The target was a MerR family transcriptional regulator from Levilactobacillus brevis, possibly a single domain of it: MSTYTTGELAKHVGVSVRTIQYYDQRGLLTPMTTAGGRREYTAQDVERLQLILVLKGMGLKLAAIKDILNSPNATDVLQLLLTEQVQCLRQDQAVTTTQLKTVRLSQSKKR

The starting design was a 93-residue minibinder: NEFLRALEEFMRRNKFSPVYRSFLERLRRRLREHDFPGEELIDFFMESIMEHFRIMEEEARRGGDRSEAYRILRFLIKLLYRAIRRLRREAHQ

Predicted structure:
């Protein structure tokens, strides 16, 4: 048997039990439930949870992550969201690069 | 090429079904055969992620274990972020 209780999953992945319960309630994790009412998580759920954490670290909202992982339209949603995230990251880089170019241009003109 | 090396190590450490192994082999070939400077490397990983999602959706109709699909997606996203960070470092030189 290769299943985890909620507590075992939390310990294995390094998150709180409350976090797992929240993701379960929001439909990001869809474990089986035993006859006793206990949630069972699989190795697939470990990989899914770790992926959720990476996507969250990118700044994606949980609703978007749910759509990406559960939706038959995931490709279109992912493309839009990743494009926006990359543009935001490039915007930060572009501002930094522009600031450096502005300083260099000003120094060049003073000559 | 740090990205080619990372992909080769990832493929060495993991076993994949034929569909996903074939996909990763195609990515490996493209990274080996093409130079992807700066922004083009970011575009390459974006395209790779989109293609992977299409494979994930197709394979989901068959059911079964999705662990490798999630693991590959996580790996590609990490490489995308590494490429973005590398581009940012190079822009500061």
């Amino acid at each position: 048997m290769s299943t985890y209780t909620t507590g075992e999953l939390a310990k294995h992945v390094g998150v709180s039990v409350r976090t797992i319960q929240y993701y379960d309630q929001r439909g990001l994790l869809t474990p089986m439930t035993t006859a006793g009412g206990r949630r069972e998580y699989t190795a697939q759920d470990v990989e899914r949870l770790q992926l959720i954490l990476v996507l969250k670290g990118m700044g994606l909202k949980l609703a978007a992550i749910k759509d990406i992982l559960n939706s038959p339209n995931a490709t279109d949603v992912l493309q839009l969201l990743l494009t926006e995230q990359v543009q935001c990251l490039r915007q930060d880089q572009a501002v930094t690069t522009t600031q450096l170019k502005t300083v260099r241009l000003s120094q060049s003109k003073k000559r | 090429n740090e990205f080619l090396r990372a992909l080769e190590e990832f493929m060495r450490r993991n076993k994949f079904s034929p569909v996903y192994r074939s996909f990763l082999e195609r990515l490996r070939r493209r990274l080996r055969e093409h130079d992807f400077p700066g922004e083009e490397l970011i575009d390459f990983f974006m395209e790779s992620i989109m293609e992977h999602f299409r494979i994930m959706e197709e394979e989901a109709r068959r059911g079964g274990d999705r662990s490798e699909a999630y693991r590959i997606l996580r790996f590609l996203i990490k490489l995308l972020y590494r490429a973005i960070r590398r581009l940012r470092r190079e822009a500061h030189q």

The site was mostly helical. Helix 3 of the binder lay along the target from Ile68 to Arg90, while helix 4 crossed Gln44 to Met58 and reached on to Leu89 and beyond. All structures and outcomes described here came from structure prediction, and no binding was measured.

The first trial put histidine in place of Phe53 in the binder's helix 3, and the variant far outperformed the starting design in silico. The phenylalanine had rested against the target's Ile68, Ala74, Thr75 and Leu78. Histidine kept a flat ring against Ala74, Thr75 and Leu78, and added hydrogen bonds to Thr75 and the backbone of Ile68. This partly polar recess probably suited a ring that could also bond, although neighboring contacts shifted too. The replacement was carried forward.

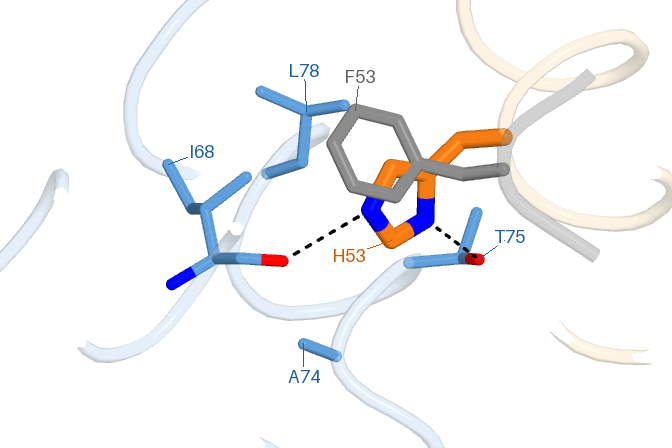
Histidine in place of Phe53 beside Ile68, Ala74, Thr75 and Leu78, with the old side chain gray, the new one orange and target residues blue. Here and below, any dashes link polar atoms that lie close in one sampled model; the discussion ignores those that don't recur across predictions.

Glutamine in place of Tyr81, in the binder's helix 4, ranked far lower than the best design so far. The tyrosine had leaned on the target's Met58, and without it the complex could not be modelled reliably. A flexible amide is probably a poor substitute for an aromatic face beside methionine.

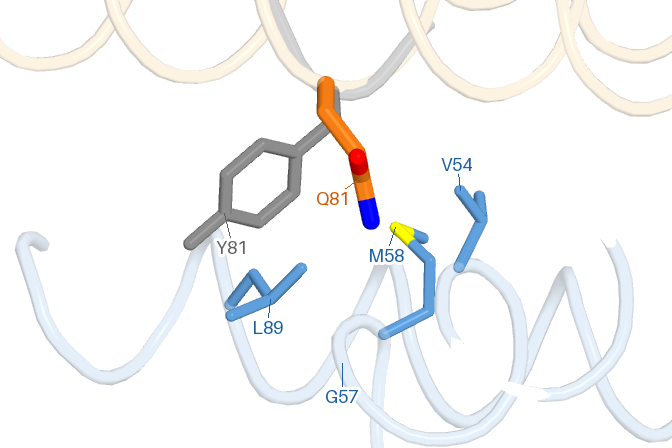
Glutamine in place of Tyr81, overlaid on the earlier pose near target Val54, Met58 and Leu89.

With glutamine in place of Glu57 in helix 3, the design was a better predicted binder. The glutamate had hydrogen-bonded to the target's Thr75 and the backbone from Asn73 to Thr75. Glutamine instead bonded to the backbone of Ile68 and Leu69 and lay against Pro72. Unlike a carboxylate, an amide can donate hydrogen bonds to backbone carbonyls, which may explain the gain. The binder's Ile42, Ile49 and Arg88 also picked up contacts. This became the best design so far, and the following trials were built on it.

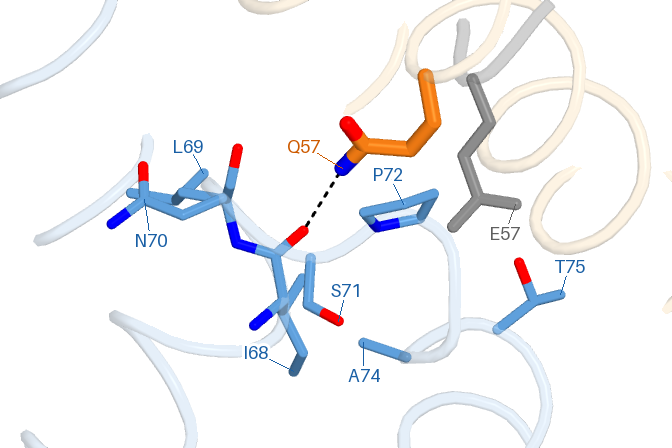
Glutamine in place of Glu57, with target Ile68, Leu69, Pro72 and Thr75.

Tyrosine in place of Leu80 in helix 4 was predicted to destabilize the complex greatly. The leucine had only grazed the target's Leu82 and Val86, and the variant had no dependable placement. The ring may have been too bulky for the space.

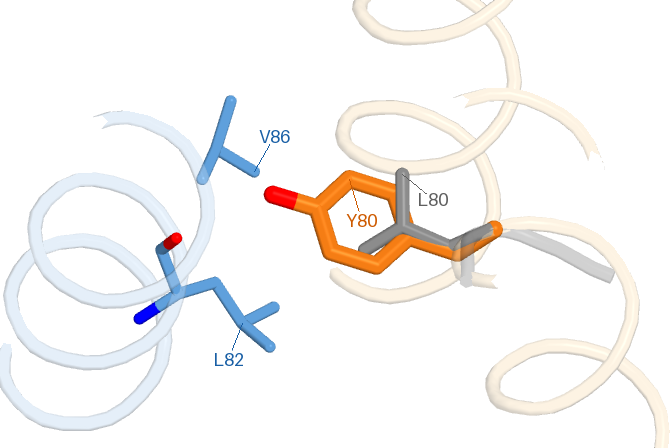
Tyrosine in place of Leu80, overlaid on the earlier pose near target Leu82 and Val86.

Tryptophan in place of Leu87, further along helix 4, underperformed in silico. It turned a glancing contact with the target's Arg90 into a fuller one, and the binder's Asp43 gained a salt bridge to that arginine. However, the binder's Met50 lost touch with target Thr75, and its Ile84 with target Val86. Gains at the edge apparently did not repay these losses.

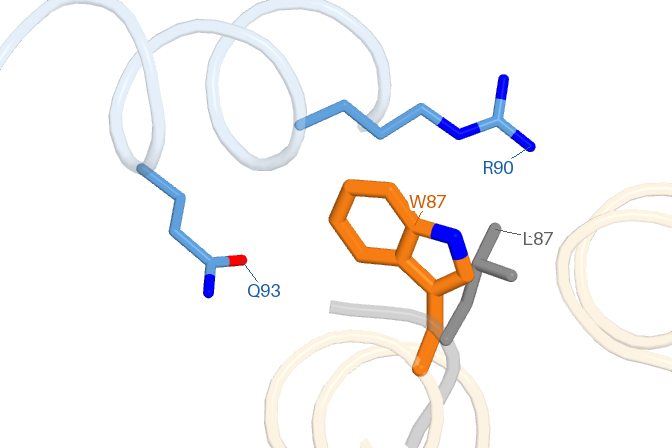
Tryptophan in place of Leu87, with target Arg90 and Gln93.

The next trial, leucine in place of Met50 in helix 3, gave a much poorer predicted binder. Methionine had stretched across the target's Thr75, Gln79 and Leu82, whereas the leucine variant could not be positioned with confidence. Both side chains are hydrophobic, so the reach and flexibility of the unbranched one probably mattered.

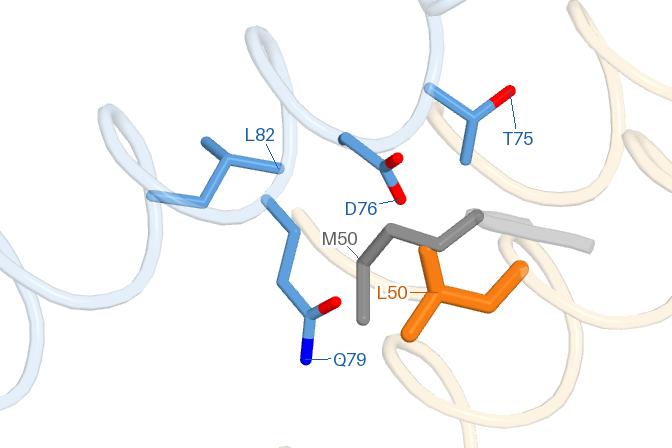
Leucine in place of Met50, with target Thr75, Gln79 and Leu82.

Isoleucine in place of Ser67, at the start of helix 4, ranked far lower. The serine had skimmed the target's Ala43, Gln44 and Glu47. Isoleucine sat more fully against Ala43 and Gln44, while the binder's distant Arg88 slipped off target Leu89. These small changes did not explain so large a drop.

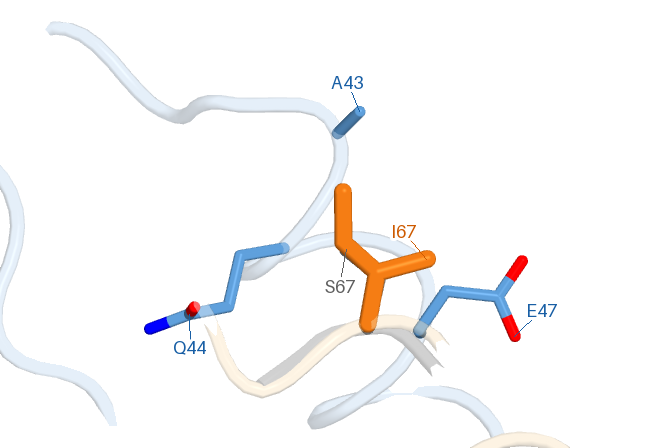
Isoleucine in place of Ser67, with target Ala43, Gln44 and Glu47.

Arginine in place of Ile84 in helix 4 underperformed by a wide margin in silico. The isoleucine had nestled against the target's Val86 and Leu89, and the variant's binding mode was uncertain. A positive charge was probably ill suited to this hydrophobic patch, especially near the target's own Arg90.

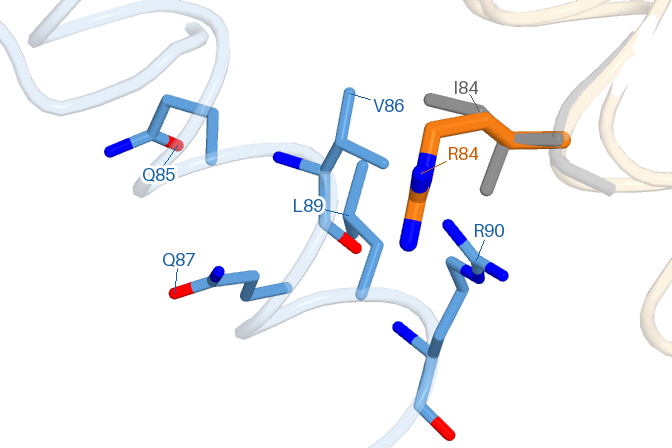
Arginine in place of Ile84, overlaid on the earlier pose near target Val86, Leu89 and Arg90.

Phenylalanine in place of Arg54 in helix 3 was predicted to be strongly destabilizing. The arginine had lain against the target's Thr75, which the ring only brushed. The binder's Glu39 also lost its salt bridge to target Arg90, and its Ile49 left target Leu78, suggesting that the whole helix sat less well.

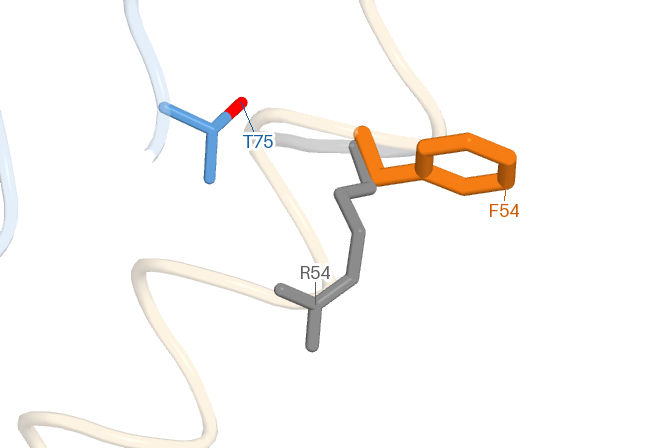
Phenylalanine in place of Arg54, with target Thr75.

Serine in place of Asp65, in the binder loop before helix 4, made a far poorer predicted binder. The aspartate had made only faint contact with the target's Gln44, yet the variant yielded no trustworthy complex. Contacts did not account for this, though the aspartate may have helped shape the loop.

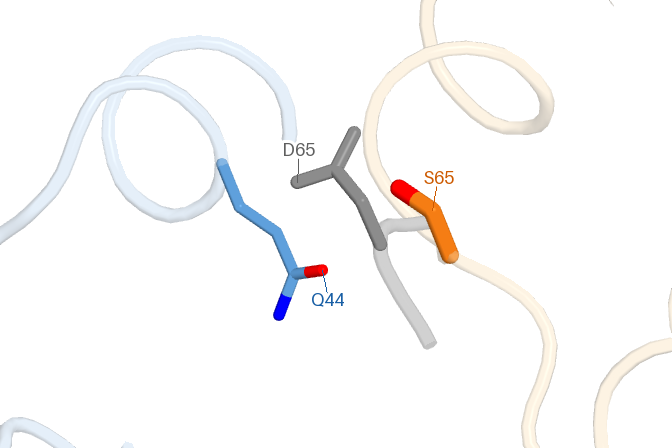
Serine in place of Asp65, overlaid on the earlier pose near target Gln44.

With tryptophan in place of Met46 in helix 3, the design ranked much lower. Methionine had covered the target's Leu82 and Thr83, and tryptophan shifted to Gln79 and Leu82. The binder's Ile42 and Arg88 also parted from target Val86 and Leu89, respectively, as though the large ring had wedged that end of the interface open.

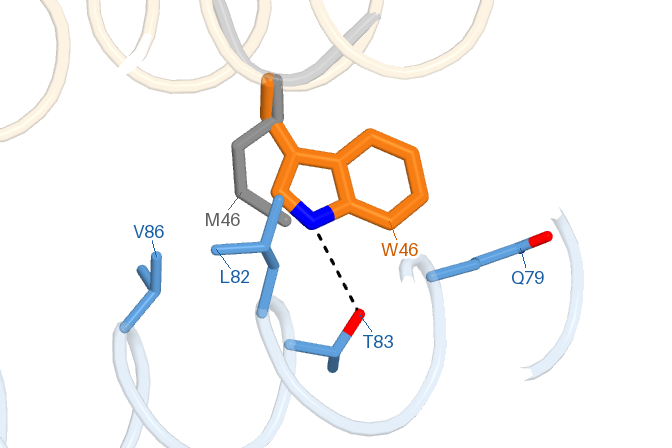
Tryptophan in place of Met46, with target Gln79, Leu82, Thr83 and Val86 and the old binder overlaid on the new pose.

Aspartate in place of Glu39 in helix 3 left the ranking about the same. The shorter acid kept the salt bridge to the target's Arg90 but no longer lay along it, and the binder's Arg88 lost a hydrogen bond to the backbone of target Leu89. Charge seemed to matter more than length here. The best design so far kept its glutamate.

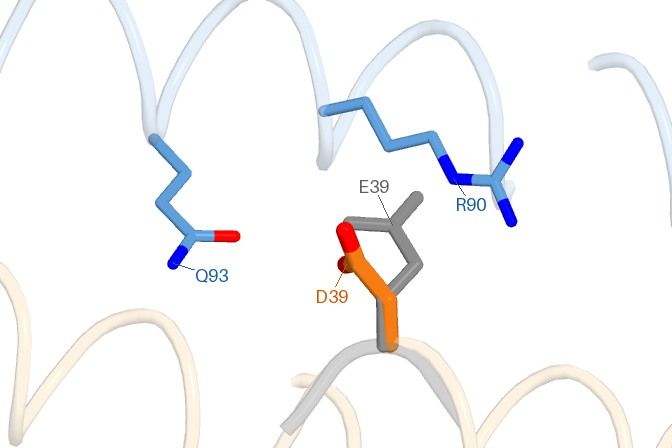
Aspartate in place of Glu39, with target Arg90 and Gln93 and the old binder overlaid on the new pose.

Phenylalanine in place of Leu80 greatly underperformed in silico. Leucine's light touch on the target's Leu82 and Val86 again gave way to an unreliable model. Since tyrosine had fared similarly, the likely problem was the aromatic ring's size or shape rather than the hydroxyl.

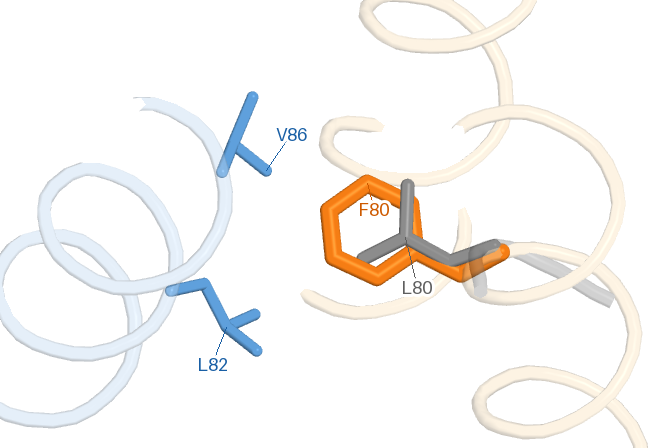
Phenylalanine in place of Leu80, overlaid on the earlier pose near target Leu82 and Val86.

Leucine in place of Gln57 produced a poorer predicted binder. It lay against the target's Ser71 and Pro72 but could not reproduce glutamine's hydrogen bonds to the backbone of Ile68 and Leu69. Taken with the glutamate result, this suggested that the position preferred a neutral hydrogen-bond donor.

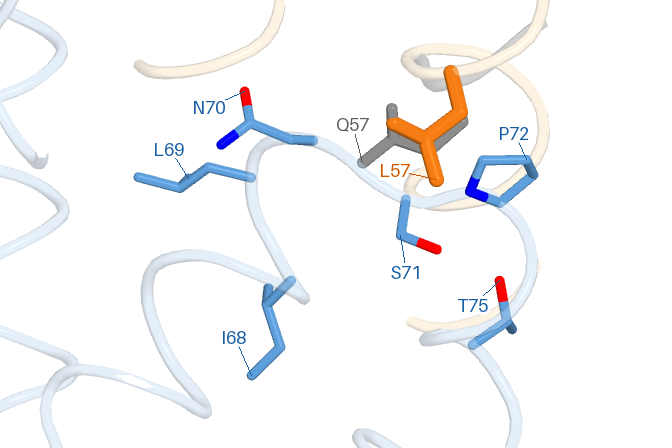
Leucine in place of Gln57, with target Ile68, Leu69, Ser71 and Pro72.

Asparagine in place of Tyr70 in helix 4 was predicted to destabilize the complex severely. Tyrosine had spread over the target's Gln44, Glu47, Arg48 and Leu51 and hydrogen-bonded to Arg48. No convincing arrangement emerged with asparagine, which can form hydrogen bonds but probably could not fill that space.

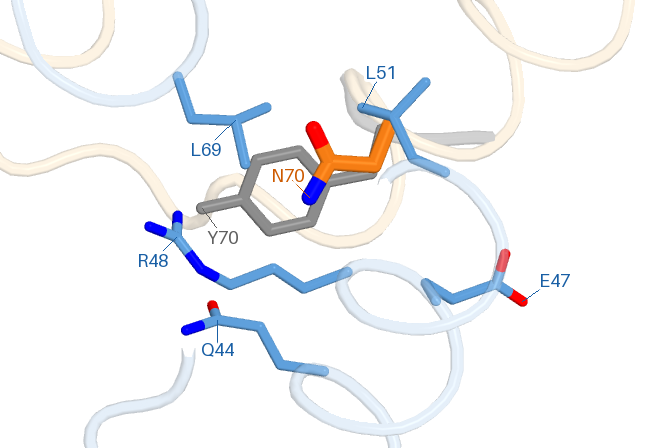
Asparagine in place of Tyr70, overlaid on the earlier pose near target Gln44, Glu47, Arg48 and Leu51.

Tyrosine in place of Arg74 in helix 4 ranked far below the best design so far. The arginine had formed a salt bridge with the target's Glu47 and a hydrogen bond with Gln50, while lying along Gln50, Leu51 and Val54. The variant's placement was uncertain, plausibly because tyrosine lacks that pairing of a flexible stem and a charged tip.

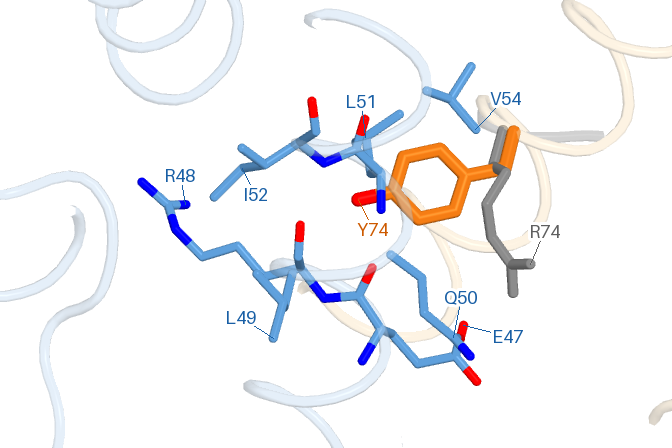
Tyrosine in place of Arg74, overlaid on the earlier pose near target Glu47, Gln50, Leu51 and Val54.

Arginine in place of Tyr70 was likewise a much poorer predicted binder. Tyrosine's broad contact with the target's Gln44, Glu47, Arg48 and Leu51 gave way to no dependable complex. With both a short amide and a long cation faring badly, the aromatic ring was probably what this spot needed.

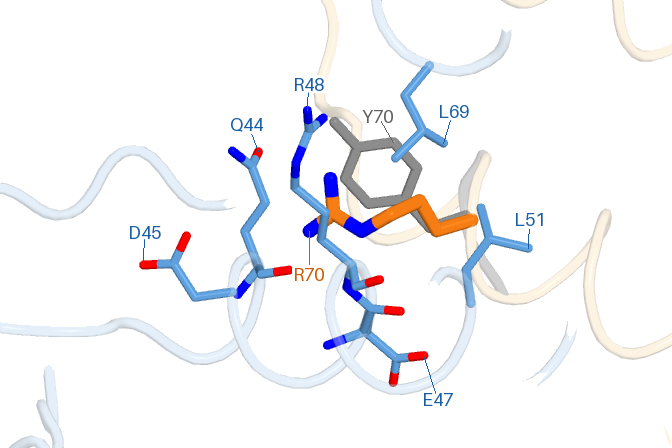
Arginine in place of Tyr70, overlaid on the earlier pose near target Gln44, Glu47, Arg48 and Leu51.

Threonine in place of Ile49 in helix 3 underperformed heavily in silico. Isoleucine had fitted against the target's Leu78 and Leu82, and the variant could not be placed reliably. Threonine is similarly branched but smaller and polar, so it probably covered these leucines poorly.

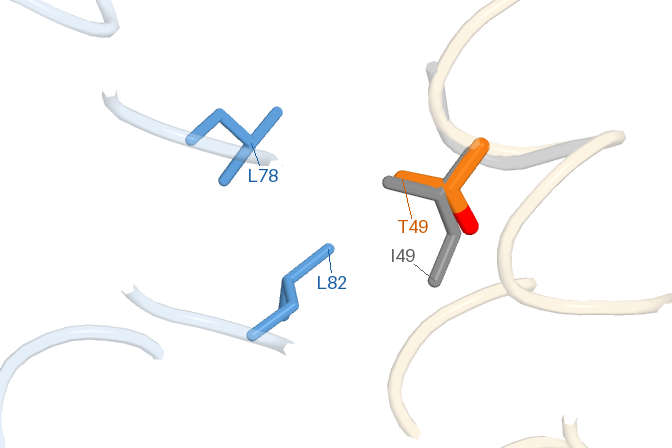
Threonine in place of Ile49, overlaid on the earlier pose near target Leu78 and Leu82.

The best design overall carried histidine in place of Phe53 and glutamine in place of Glu57. It ranked far higher than the start and had a confidently predicted interface: NEFLRALEEFMRRNKFSPVYRSFLERLRRRLREHDFPGEELIDFFMESIMEHHRIMQEEARRGGDRSEAYRILRFLIKLLYRAIRRLRREAHQ

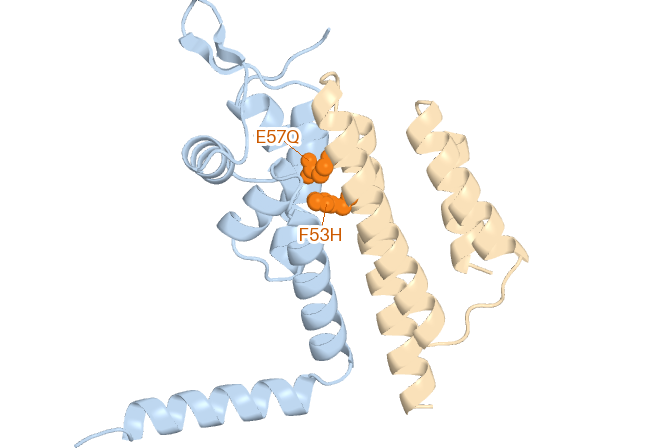
The whole final complex, with the target pale blue, the binder pale orange and the side chains that differ from the start as orange spheres.

Against this target, the predictions favored hydrogen-bond donors facing the exposed backbone at Ile68 and Leu69: a polar ring at binder position 53 and a neutral amide at 57. They favored a closely fitted hydrophobic middle, with the binder's Met46, Ile49 and Met50 around target Leu78 and Leu82, its Tyr81 on target Met58, and its Ile84 on target Val86 and Leu89. Around target Glu47 and Leu51, they called for the binder's aromatic Tyr70 and long, positive Arg74, while either acid served at binder position 39 opposite target Arg90.

The predictions disfavored aromatic bulk at binder positions 46, 54, 80 and 87, polar or charged replacements at 49, 81 and 84, and even a branched hydrophobe at 50. They also favored leaving the binder's Asp65 and Ser67 alone, despite how lightly those residues touched the target.